# Reading an Interface One Mutation at a Time: A Minibinder for the T4 gp02-like DNA End Protector Protein

The target is a DNA end protector protein resembling gp02 of phage T4, which shields the ends of the phage genome. The binder is a minibinder of three helices joined by loops.

Target sequence: MDSLKLVKNLIKTKSVEKGQILKPGNLVIFKYNPKDTSVKYDRTPLCLVLRKSKSYTLGINFHWCPIPMRKMLLNAIFRLNKKNIKENKPLDIDWYRIKPMLKKFGFFPIIRLYINSRIYRRAVKIPNENMKQIIETKTETFIGVSAEALYKKALRDSKVSSKSKK

Starting binder sequence: MLDFLDKDDLEFLKALFEDTDQPKKDMEYMLKQMANYAKEDKGDKDLYNFLKKLYKILKSGSRKDLIKFLEKALKEQEDFDDDFDDFD

Modelled complex:
């Protein structure tokens, strides 16, 4: 089954209340209603959750990440989290440990903060066994713009820095 | 010994390139992006030069050569950390 067919099937059959699955170490597809309507490129994140609070979800939006970078990043996370992969448990991600490395090596521009009340009520957790295949789904399919273009935009935007990160 | 990188940084770098099914050109792309980020966003000349060295090792050699170099750097970092602990 190709990656697009798989993601469509998961959306159709595995949609659940978001609170059940928005946890650090889960890869989640959700719909988002951004505060700024000009930010249309963030309406369907493929989000590896890094941190969850009551009001906010912090994660890596793989749709803004070129596919080679996604595969390498996911592989690195898997190697650092061998125990949880087989059990379909959330990957063991310690935000405070991984943050300096993500910042140093160019992953910070694709880290997004999502306001929980603006995340649509239902979402889909990608099973661990499907993550490698699902991250190969082209961003253009969901957003109409390439991941390479969005990554470059994110780099430019990170230098100008938004005051509203909440 | 690399003052601008710790053990966790080197382990992360190694993990990015270890046991991937990616073509060599994609790994070269990744190293170029990381180096450009180090130069453009942080102005970190030492990190930039180190990442360019990794790029050259990969381009002229292989993933195995890159991993071997990173393992050597990790070994040197561990030896440095052990010496530091002896000064309690």
């Amino acid at each position: 089954m190709d990656s697009l067919k798989l993601v469509k099937n998961l959306i159709k059959t595995k949609s659940v209340e978001k609170g059940q699955i928005l946890k650090p170490g889960n890869l989640v597809i959700f719909k988002y209603n951004p505060k700024d309507t000009s930010v249309k490129y963030d309406r369907t994140p493929l989000c590896l959750v890094l941190r969850k609070s009551k009001s906010y979800t912090l994660g890596i939006n793989f749709h803004w990440c070129p596919i080679p970078m996604r595969k390498m990043l996911l592989n690195a996370i898997f190697r650092l989290n061998k125990k949880n992969i087989k059990e379909n448990k959330p990957l063991d991600i310690d935000w405070y440990r991984i943050k300096p490395m993500l910042k140093k090596f160019g992953f910070f521009p694709i880290i997004r903060l999502y306001i929980n009340s603006r995340i649509y009520r239902r979402a889909v957790k990608i099973p661990n066994e499907n993550m490698k295949q699902i991250i190969e789904t082209k961003t253009e399919t969901f957003i109409g713009v390439s991941a390479e273009a969005l990554y470059k935009k994110a780099l430019r935007d990170s230098k100008v820095s938004s005051k509203s990160k909440k | 010994m690399l003052d601008f990188l710790d053990k966790d940084d080197l382990e992360f770098l190694k993990a990015l390139f270890e046991d991937t099914d990616q073509p060599k050109k994609d790994m070269e792309y990744m190293l170029k992006q990381m180096a450009n980020y180090a130069k453009e966003d942080k102005g970190d000349k030492d990190l930039y030069n180190f990442l360019k060295k990794l790029y050259k090792i990969l381009k002229s050699g292989s993933r195995k050569d890159l991993i071997k170099f990173l393992e050597k750097a990790l070994k040197e970092q561990e030896d440095f950390d052990d010496d530091f602990d002896d000064f309690d």

## The site and the starting design

The target site mixes greasy and charged surface. Met72, Leu73, Ala76, Met101, Phe105 and Phe107 offer nonpolar area, with Pro68 and Met69 close by. Around them lie positive side chains: Arg79, Arg97, Lys103, Lys104 and Lys159.

The starting binder meets this surface mainly with helices 1 and 2. From helix 1, Phe12, Leu13 and Leu16 pack against the nonpolar area, while Asp8 and Asp9 form salt bridges with target Arg97 and Lys104. From helix 2, Met30, Met34 and Tyr37 add further packing. Leu47, on helix 3, rests on target Lys104.

Structures and outcomes alike are computed, not measured: each effect reported here is read from how a structure prediction model scores the interface. Each trial is compared with the parent, meaning the best design so far. Most trials pair two mutations, so their separate effects often stay unknown.

## Trial 1: Leu16Met/Met30Val

Both mutations swap one nonpolar side chain for another. In the parent, Leu16 on helix 1 packs on target Met72 and Ala76, and Met30 on helix 2 packs on Met69, Met72 and Phe107.

Computed binding goes up by a large margin, and the double mutant becomes the new parent. Met16 now packs on Met72 and Phe107, and its backbone hydrogen-bonds to Asn75. Val30 reaches Pro68, Met69 and Met72. The flexible Met may suit this uneven nonpolar surface, but the two contributions cannot be separated.

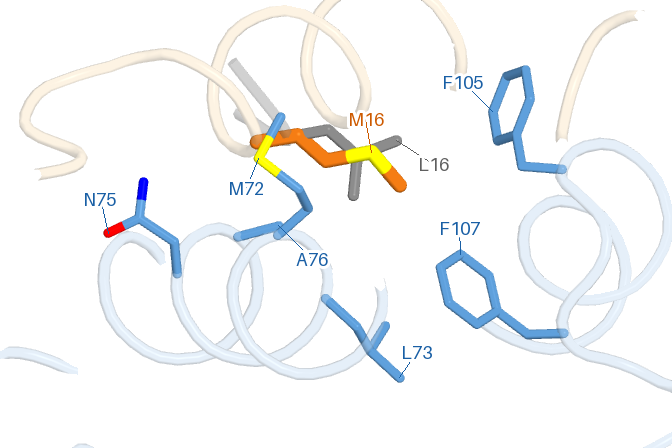
Leu16Met, with the old side chain in gray, the new one in orange and target residues Met72, Leu73, Asn75, Ala76, Phe105 and Phe107 in blue. Throughout, dashed lines are the polar contacts of just the one model drawn; only those that persist from model to model count as bonds in the text.

## Trial 2: Asp9Tyr/Phe12Asn

Both positions lie on helix 1. Asp9 packs on target Lys104 and Phe105 and forms a salt bridge with Lys104. Phe12 sits among Leu73, Ala76, Met101 and Phe105.

The pair is predicted to bind much worse, so the parent stays. Tyr9 still packs on Lys104 and Phe105 but has no salt bridge, and Asn12 keeps only Met101. Nearby, Leu5 loses Phe105. A likely reason is that a small polar Asn cannot replace a large aromatic ring among nonpolar neighbors, though Asp9Tyr may share the blame.

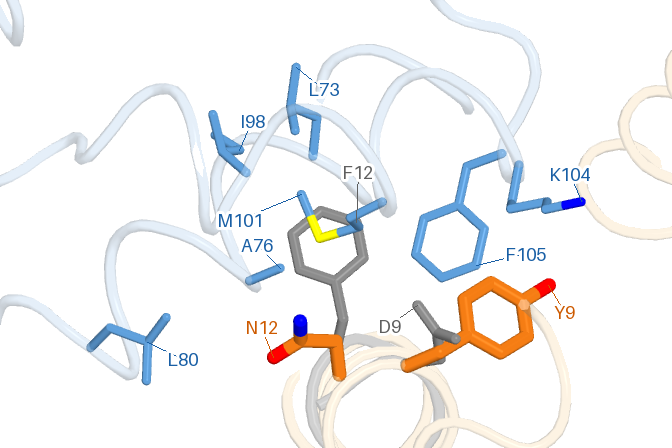
Phe12Asn and Asp9Tyr near target residues Leu73, Ala76, Leu80, Ile98, Met101, Lys104 and Phe105.

## Trial 3: Phe17Ala/Tyr37Ser

Here two aromatic residues are cut down. Phe17, on helix 1, packs on target Met72. Tyr37, on helix 2, packs on Gly106, Pro109 and Leu155.

These mutations are predicted to impair binding, and the parent is kept. Ala17 has no lasting contact with the target, while Ser37 only grazes Gly106, Tyr151 and Leu155. Both new side chains are probably too small to fill the space left by the rings.

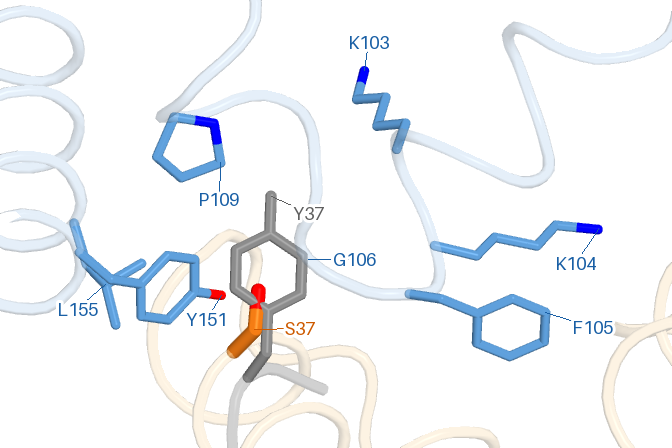
Tyr37Ser beside target residues Lys103, Lys104, Phe105, Gly106, Pro109, Tyr151 and Leu155.

## Trial 4: Met34Lys/Lys42Leu

One mutation adds a positive charge and the other removes one. Met34, on helix 2, packs on target Phe105. Lys42, in a loop, sits near Lys103, which carries the same charge.

Computed binding barely moves, and the parent remains in place. The Lys34 side chain packs on Met69, Phe105 and Phe107 and hydrogen-bonds to the backbone of Phe105 and Gly106. Leu42 packs on Lys104. Elsewhere, Leu5 loses Phe105 and the Met16 backbone loses its hydrogen bond to Asn75, so gains and losses may offset each other.

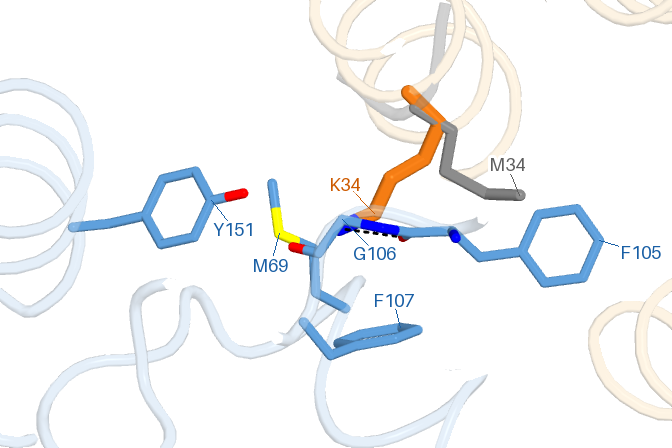
Met34Lys near target residues Met69, Phe105, Gly106, Phe107 and Tyr151.

## Trial 5: Leu5Ile/Met27Leu

Both changes stay within the nonpolar family. Leu5, in the loop before helix 1, packs on target Phe105, and Met27, on helix 2, packs on Met72.

The variant is expected to be about as strong a binder as the parent, which is not replaced. Ile5 touches Lys104 and Phe105 only lightly, and Leu27 still packs on Met72. Keeping both side chains nonpolar and similar in size probably explains the small effect.

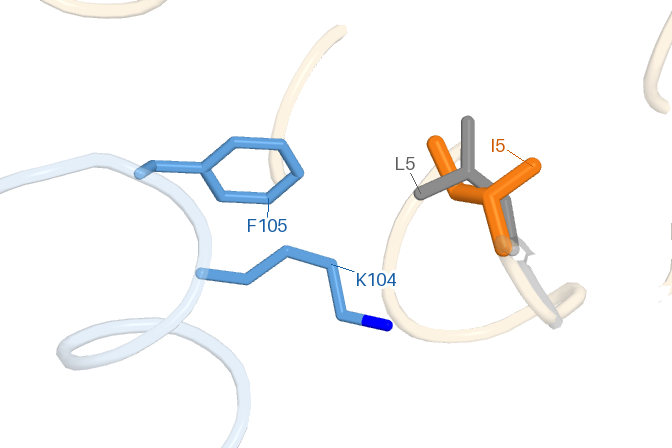
Leu5Ile with target residues Lys104 and Phe105.

## Trial 6: Ala15Gln/Leu47Asp

Ala15, on helix 1, packs on target Ala76 and Arg79, and its backbone hydrogen-bonds to Asn75. Leu47, on helix 3, packs on Lys104. Both become polar.

Computed binding goes down, so the earlier design carries on. Gln15 keeps the old contacts, adds packing on Leu80 and gains a hydrogen bond to Arg79. Asp47 makes only slight contact with Lys104. The lost Leu47 packing may matter, but the contacts alone do not settle the cause.

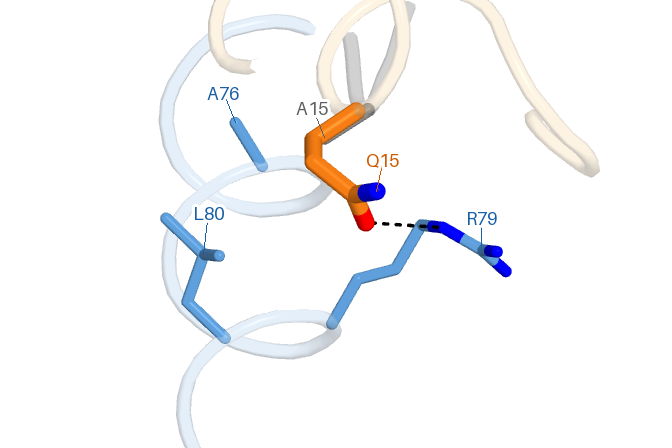
Ala15Gln near target residues Ala76, Arg79 and Leu80.

## Trial 7: Leu5Thr/Tyr29Lys

Leu5 packs on target Phe105. Tyr29, on helix 2, packs on Pro66 and Pro68. The mutations put a small polar residue at the first position and a charged one at the second.

The result is predicted to be a weaker binder, and the parent stands. Neither Thr5 nor Lys29 holds a steady contact with the target. The more polar side chains are likely a poorer match for Phe105 and the two prolines.

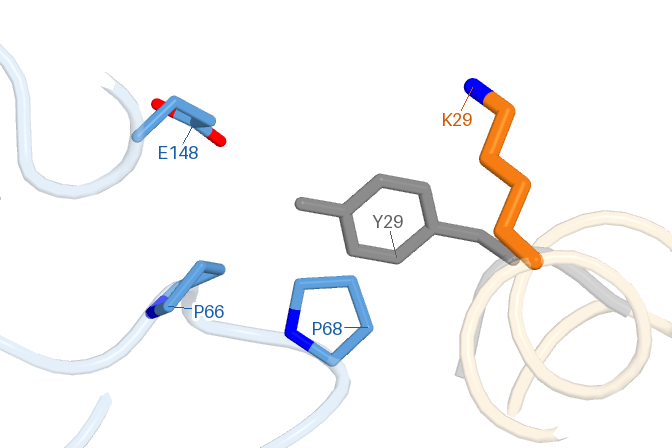
Tyr29Lys with target residues Pro66, Pro68 and Glu148.

## Trial 8: Tyr29Phe/Tyr37Arg

Both tyrosines on helix 2 change. Tyr29 packs on target Pro66 and Pro68, and Tyr37 on Gly106, Pro109 and Leu155. The first mutation removes only a hydroxyl, while the second replaces the ring with a positive charge.

The pair is predicted to destabilize the complex severely, and it is set aside. The model does not place this variant reliably, so its new contacts cannot be described. One plausible cause is the positive charge of Arg37 near target Lys103 and Lys104, but Tyr29Phe is not cleared.

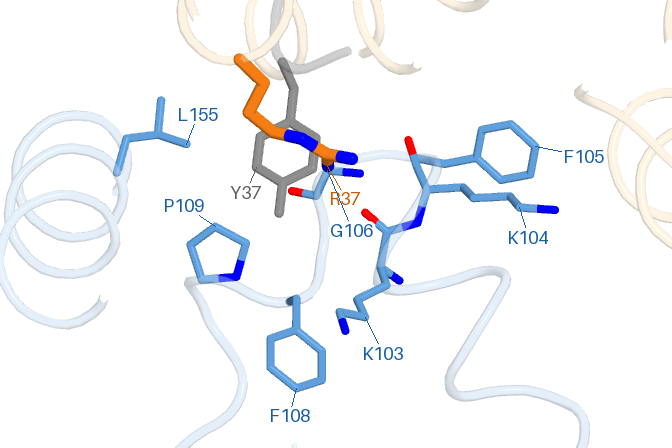
Tyr37Arg, laid onto the earlier design's pose, with target residues Lys103, Lys104, Phe105, Gly106, Phe108, Pro109 and Leu155.

## Trial 9: Thr20Val/Asp41Gln

Both positions are in loops with weak contacts. Thr20 only brushes target Asn75, and Asp41 lightly touches Leu155 and Lys159.

This pair is predicted to improve binding clearly, and it becomes the parent. Val20 now packs on Met72 and Asn75, while Gln41 makes slight contact with Ser158 and Ser162. The backbone of neighboring Asp21 gains a hydrogen bond to Lys71, though that of Met16 loses its bond to Asn75. Nonpolar Val is probably a better partner for Met72 than Thr, but the share due to Asp41Gln is unknown.

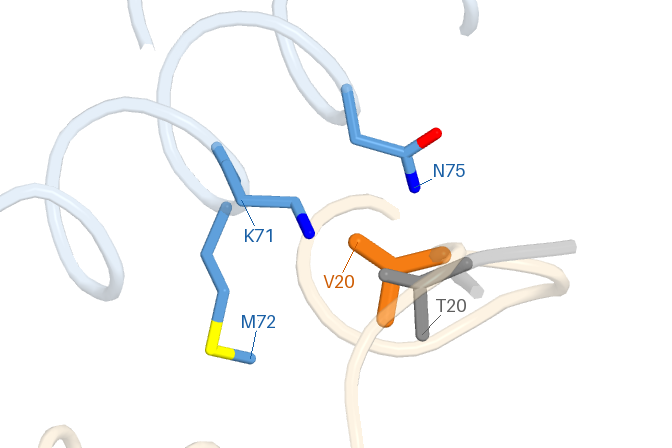
Thr20Val near target residues Lys71, Met72 and Asn75.

## Trial 10: Tyr37Phe/Asp44Glu

Tyr37 packs on target Gly106, Pro109 and Leu155. Asp44, in a loop, has no steady contact. Tyr37Phe removes a hydroxyl but keeps the ring, and Asp44Glu lengthens an acidic side chain.

There is no real change in computed binding, and the parent is retained. Phe37 packs on the same three residues, and Glu44 still makes no steady contact. The aromatic ring, rather than the hydroxyl, seems to do the work at position 37.

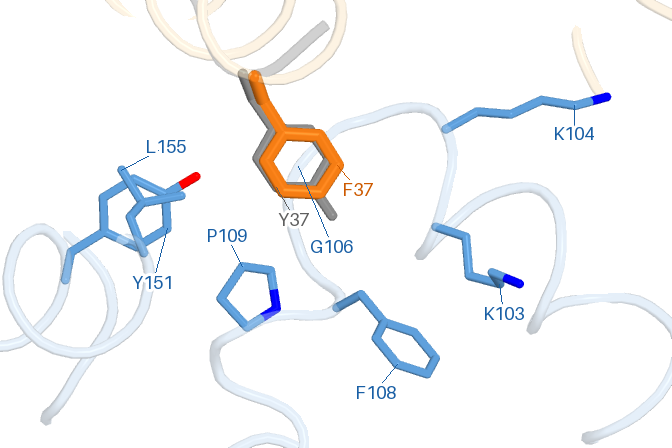
Tyr37Phe with target residues Lys103, Lys104, Gly106, Phe108, Pro109, Tyr151 and Leu155.

## Trial 11: Val30Lys/Leu47Tyr

Val30, on helix 2, packs on target Pro68, Met69 and Met72. Leu47, on helix 3, packs on Lys104. One mutation brings a charge, the other an aromatic ring with a hydroxyl.

The double mutant is predicted to bind worse, so the parent holds. Yet new contacts appear: Lys30 packs on Met69, Met72 and Phe107, and its side chain hydrogen-bonds to the backbone of Phe105. The Tyr47 side chain bonds to the backbone of Lys104 and packs there too. The contacts do not explain the drop, though placing a charge among nonpolar residues may carry a cost.

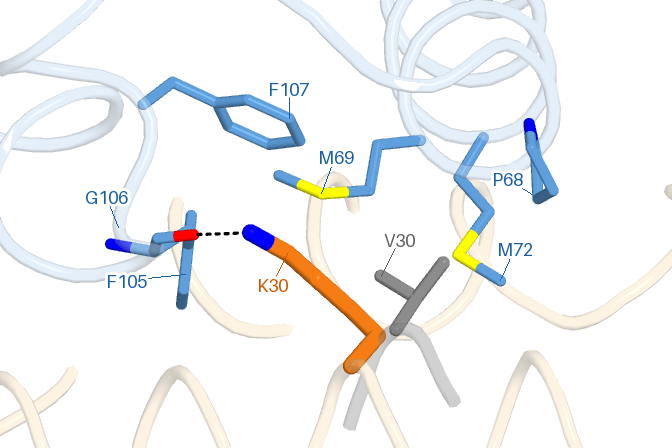
Val30Lys near target residues Pro68, Met69, Met72, Phe105, Gly106 and Phe107.

## Trial 12: Glu18Gln/Glu40Tyr

Two acidic residues lose their charge. Glu18, in the loop after helix 1, packs on target Arg79 and forms a salt bridge with it, while its backbone hydrogen-bonds to Asn75. Glu40, on helix 2, forms a salt bridge with Lys159.

Predicted binding stays level, and the parent is unchanged. Gln18 keeps the packing and the backbone bond but not the salt bridge. Tyr40 touches Lys159 only lightly. These two salt bridges may add little to the computed result.

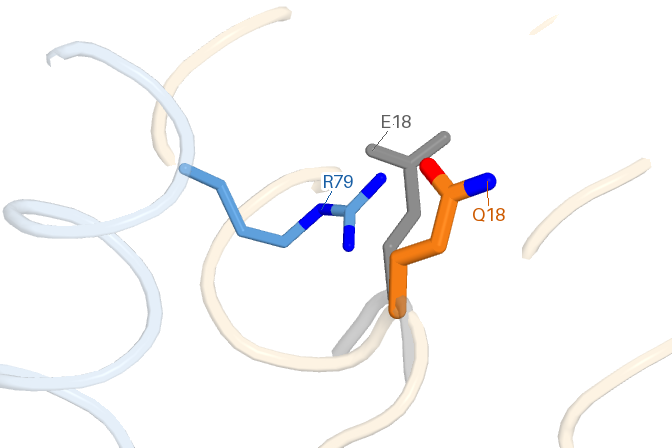
Glu18Gln beside target residue Arg79.

## Trial 13: Leu5Gln/Phe17Met

Leu5 packs on target Phe105, and Phe17 packs on Met72. The first mutation introduces a polar side chain, and the second trades a ring for a flexible nonpolar chain.

Computed binding falls, and the mutations are not carried forward. Gln5 has no steady contact, whereas Met17 still packs on Met72. Losing the nonpolar contact at position 5 is the likelier cause, although Phe17Met cannot be ruled out.

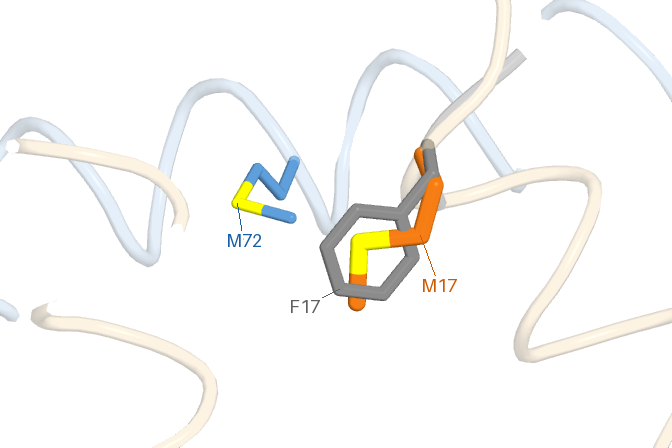
Phe17Met with target residue Met72.

## Trial 14: Ala15Asn/Asp26Glu

Ala15 packs on target Ala76 and Arg79, with a backbone hydrogen bond to Asn75. Asp26, on helix 2, packs on Pro68.

The variant is predicted to bind about as well as the parent, which stays. Asn15 keeps the earlier contacts and adds a hydrogen bond to Arg79 and a backbone-to-backbone one with Ala76. Glu26 still packs on Pro68. With the original contacts intact, a small effect is unsurprising, but why the added bonds bring no gain is unclear.

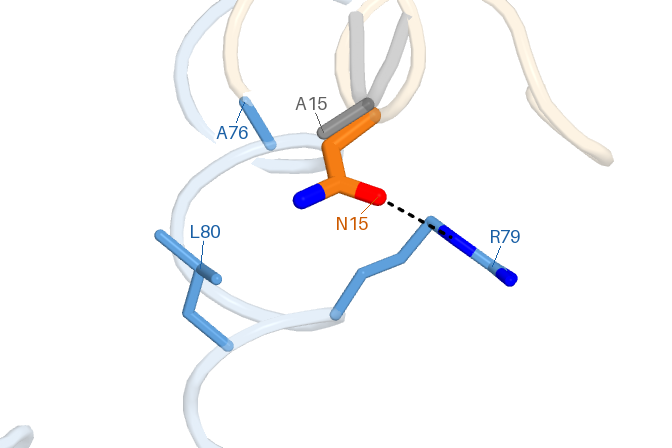
Ala15Asn near target residues Ala76, Arg79 and Leu80.

## Trial 15: Ala15Tyr/Glu40Ala

Position 15 now receives a large aromatic residue in place of Ala, which packs on target Ala76 and Arg79. Glu40 gives up the side chain that forms a salt bridge with Lys159.

Computed binding holds steady, and the parent is kept. Tyr15 retains the backbone bond to Asn75 and packs on Ala76, Arg79 and Leu80. Ala40 only skims Lys159. Extra packing at one position may balance the charge lost at the other.

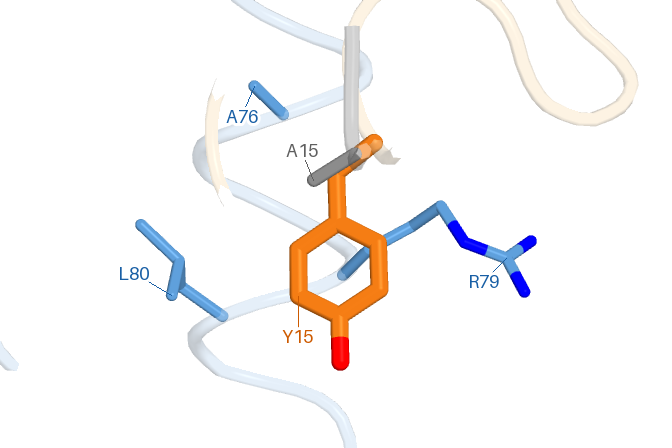
Ala15Tyr with target residues Ala76, Arg79 and Leu80.

## Trial 16: Phe12Leu/Tyr29Gln

Phe12 packs on target Leu73, Ala76, Ile98, Met101 and Phe105. Tyr29 packs on Pro66 and Pro68. Both mutations remove an aromatic ring.

The pair is expected to be a weaker binder, and the parent is not replaced. Leu12 keeps Met101 and Phe105 but loses the other three, and Gln29 has no steady contact. Gln33 gains a hydrogen bond to Tyr151, which does not make up the difference. The smaller Leu probably fills less of the nonpolar site than Phe.

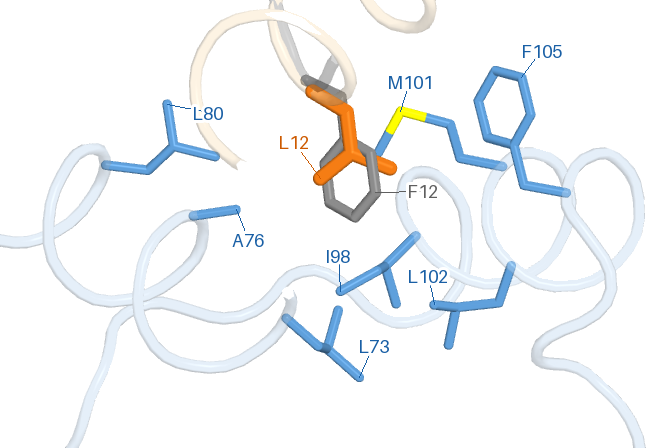
Phe12Leu near target residues Leu73, Ala76, Ile98, Leu80, Met101, Leu102 and Phe105.

## The best design

The best design is the parent set in Trial 9. It carries Leu16Met, Met30Val, Thr20Val and Asp41Gln, and it is predicted to bind far better than the starting design.

Final binder sequence: MLDFLDKDDLEFLKAMFEDVDQPKKDMEYVLKQMANYAKEQKGDKDLYNFLKKLYKILKSGSRKDLIKFLEKALKEQEDFDDDFDDFD

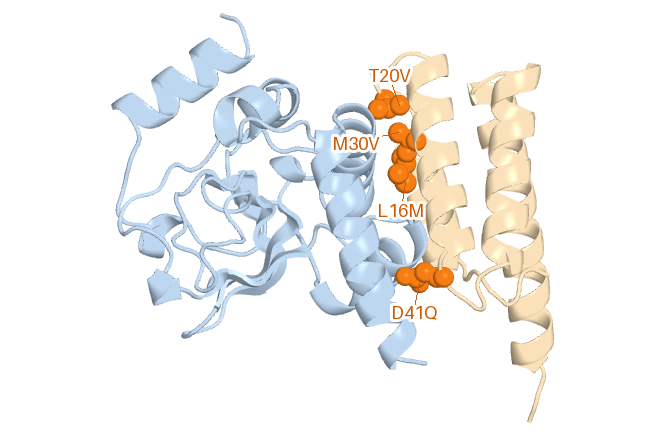
The whole final complex, with the target in pale blue, the binder in pale orange and the side chains that differ from the start as orange spheres.

## What this target wants from a binder

The predictions favor a nonpolar core on helix 1. Position 12 appears to want a large aromatic: both Asn and Leu accompany losses there. Met at 16 and Phe at 17 are the best choices seen, though neither was tested alone. Position 5 favors Leu or Ile over Thr or Gln.

On helix 2, position 37 needs an aromatic ring. Phe serves as well as Tyr, while Ser and Arg both come with losses. Tyr is the safest choice at 29, since every replacement fared worse, but always beside another suspect mutation. Val suits position 30 better than Lys, and Val at 20 probably helps by packing on target Met72.

Some positions are forgiving. Position 15 accepts Asn or Tyr, and the loss seen with Gln may belong to Leu47Asp. Position 34 tolerates Lys, and the charges at 18 and 40 appear dispensable. Leu remains the choice at 47, with the doubt that both of its replacements had partners.

The main things to avoid are small or polar side chains facing target Leu73, Met101 and Phe105, and a positive charge at position 37, near the target's lysines. New hydrogen bonds are no guarantee of a gain: Lys30 and Gln15 both form them in variants predicted to bind worse.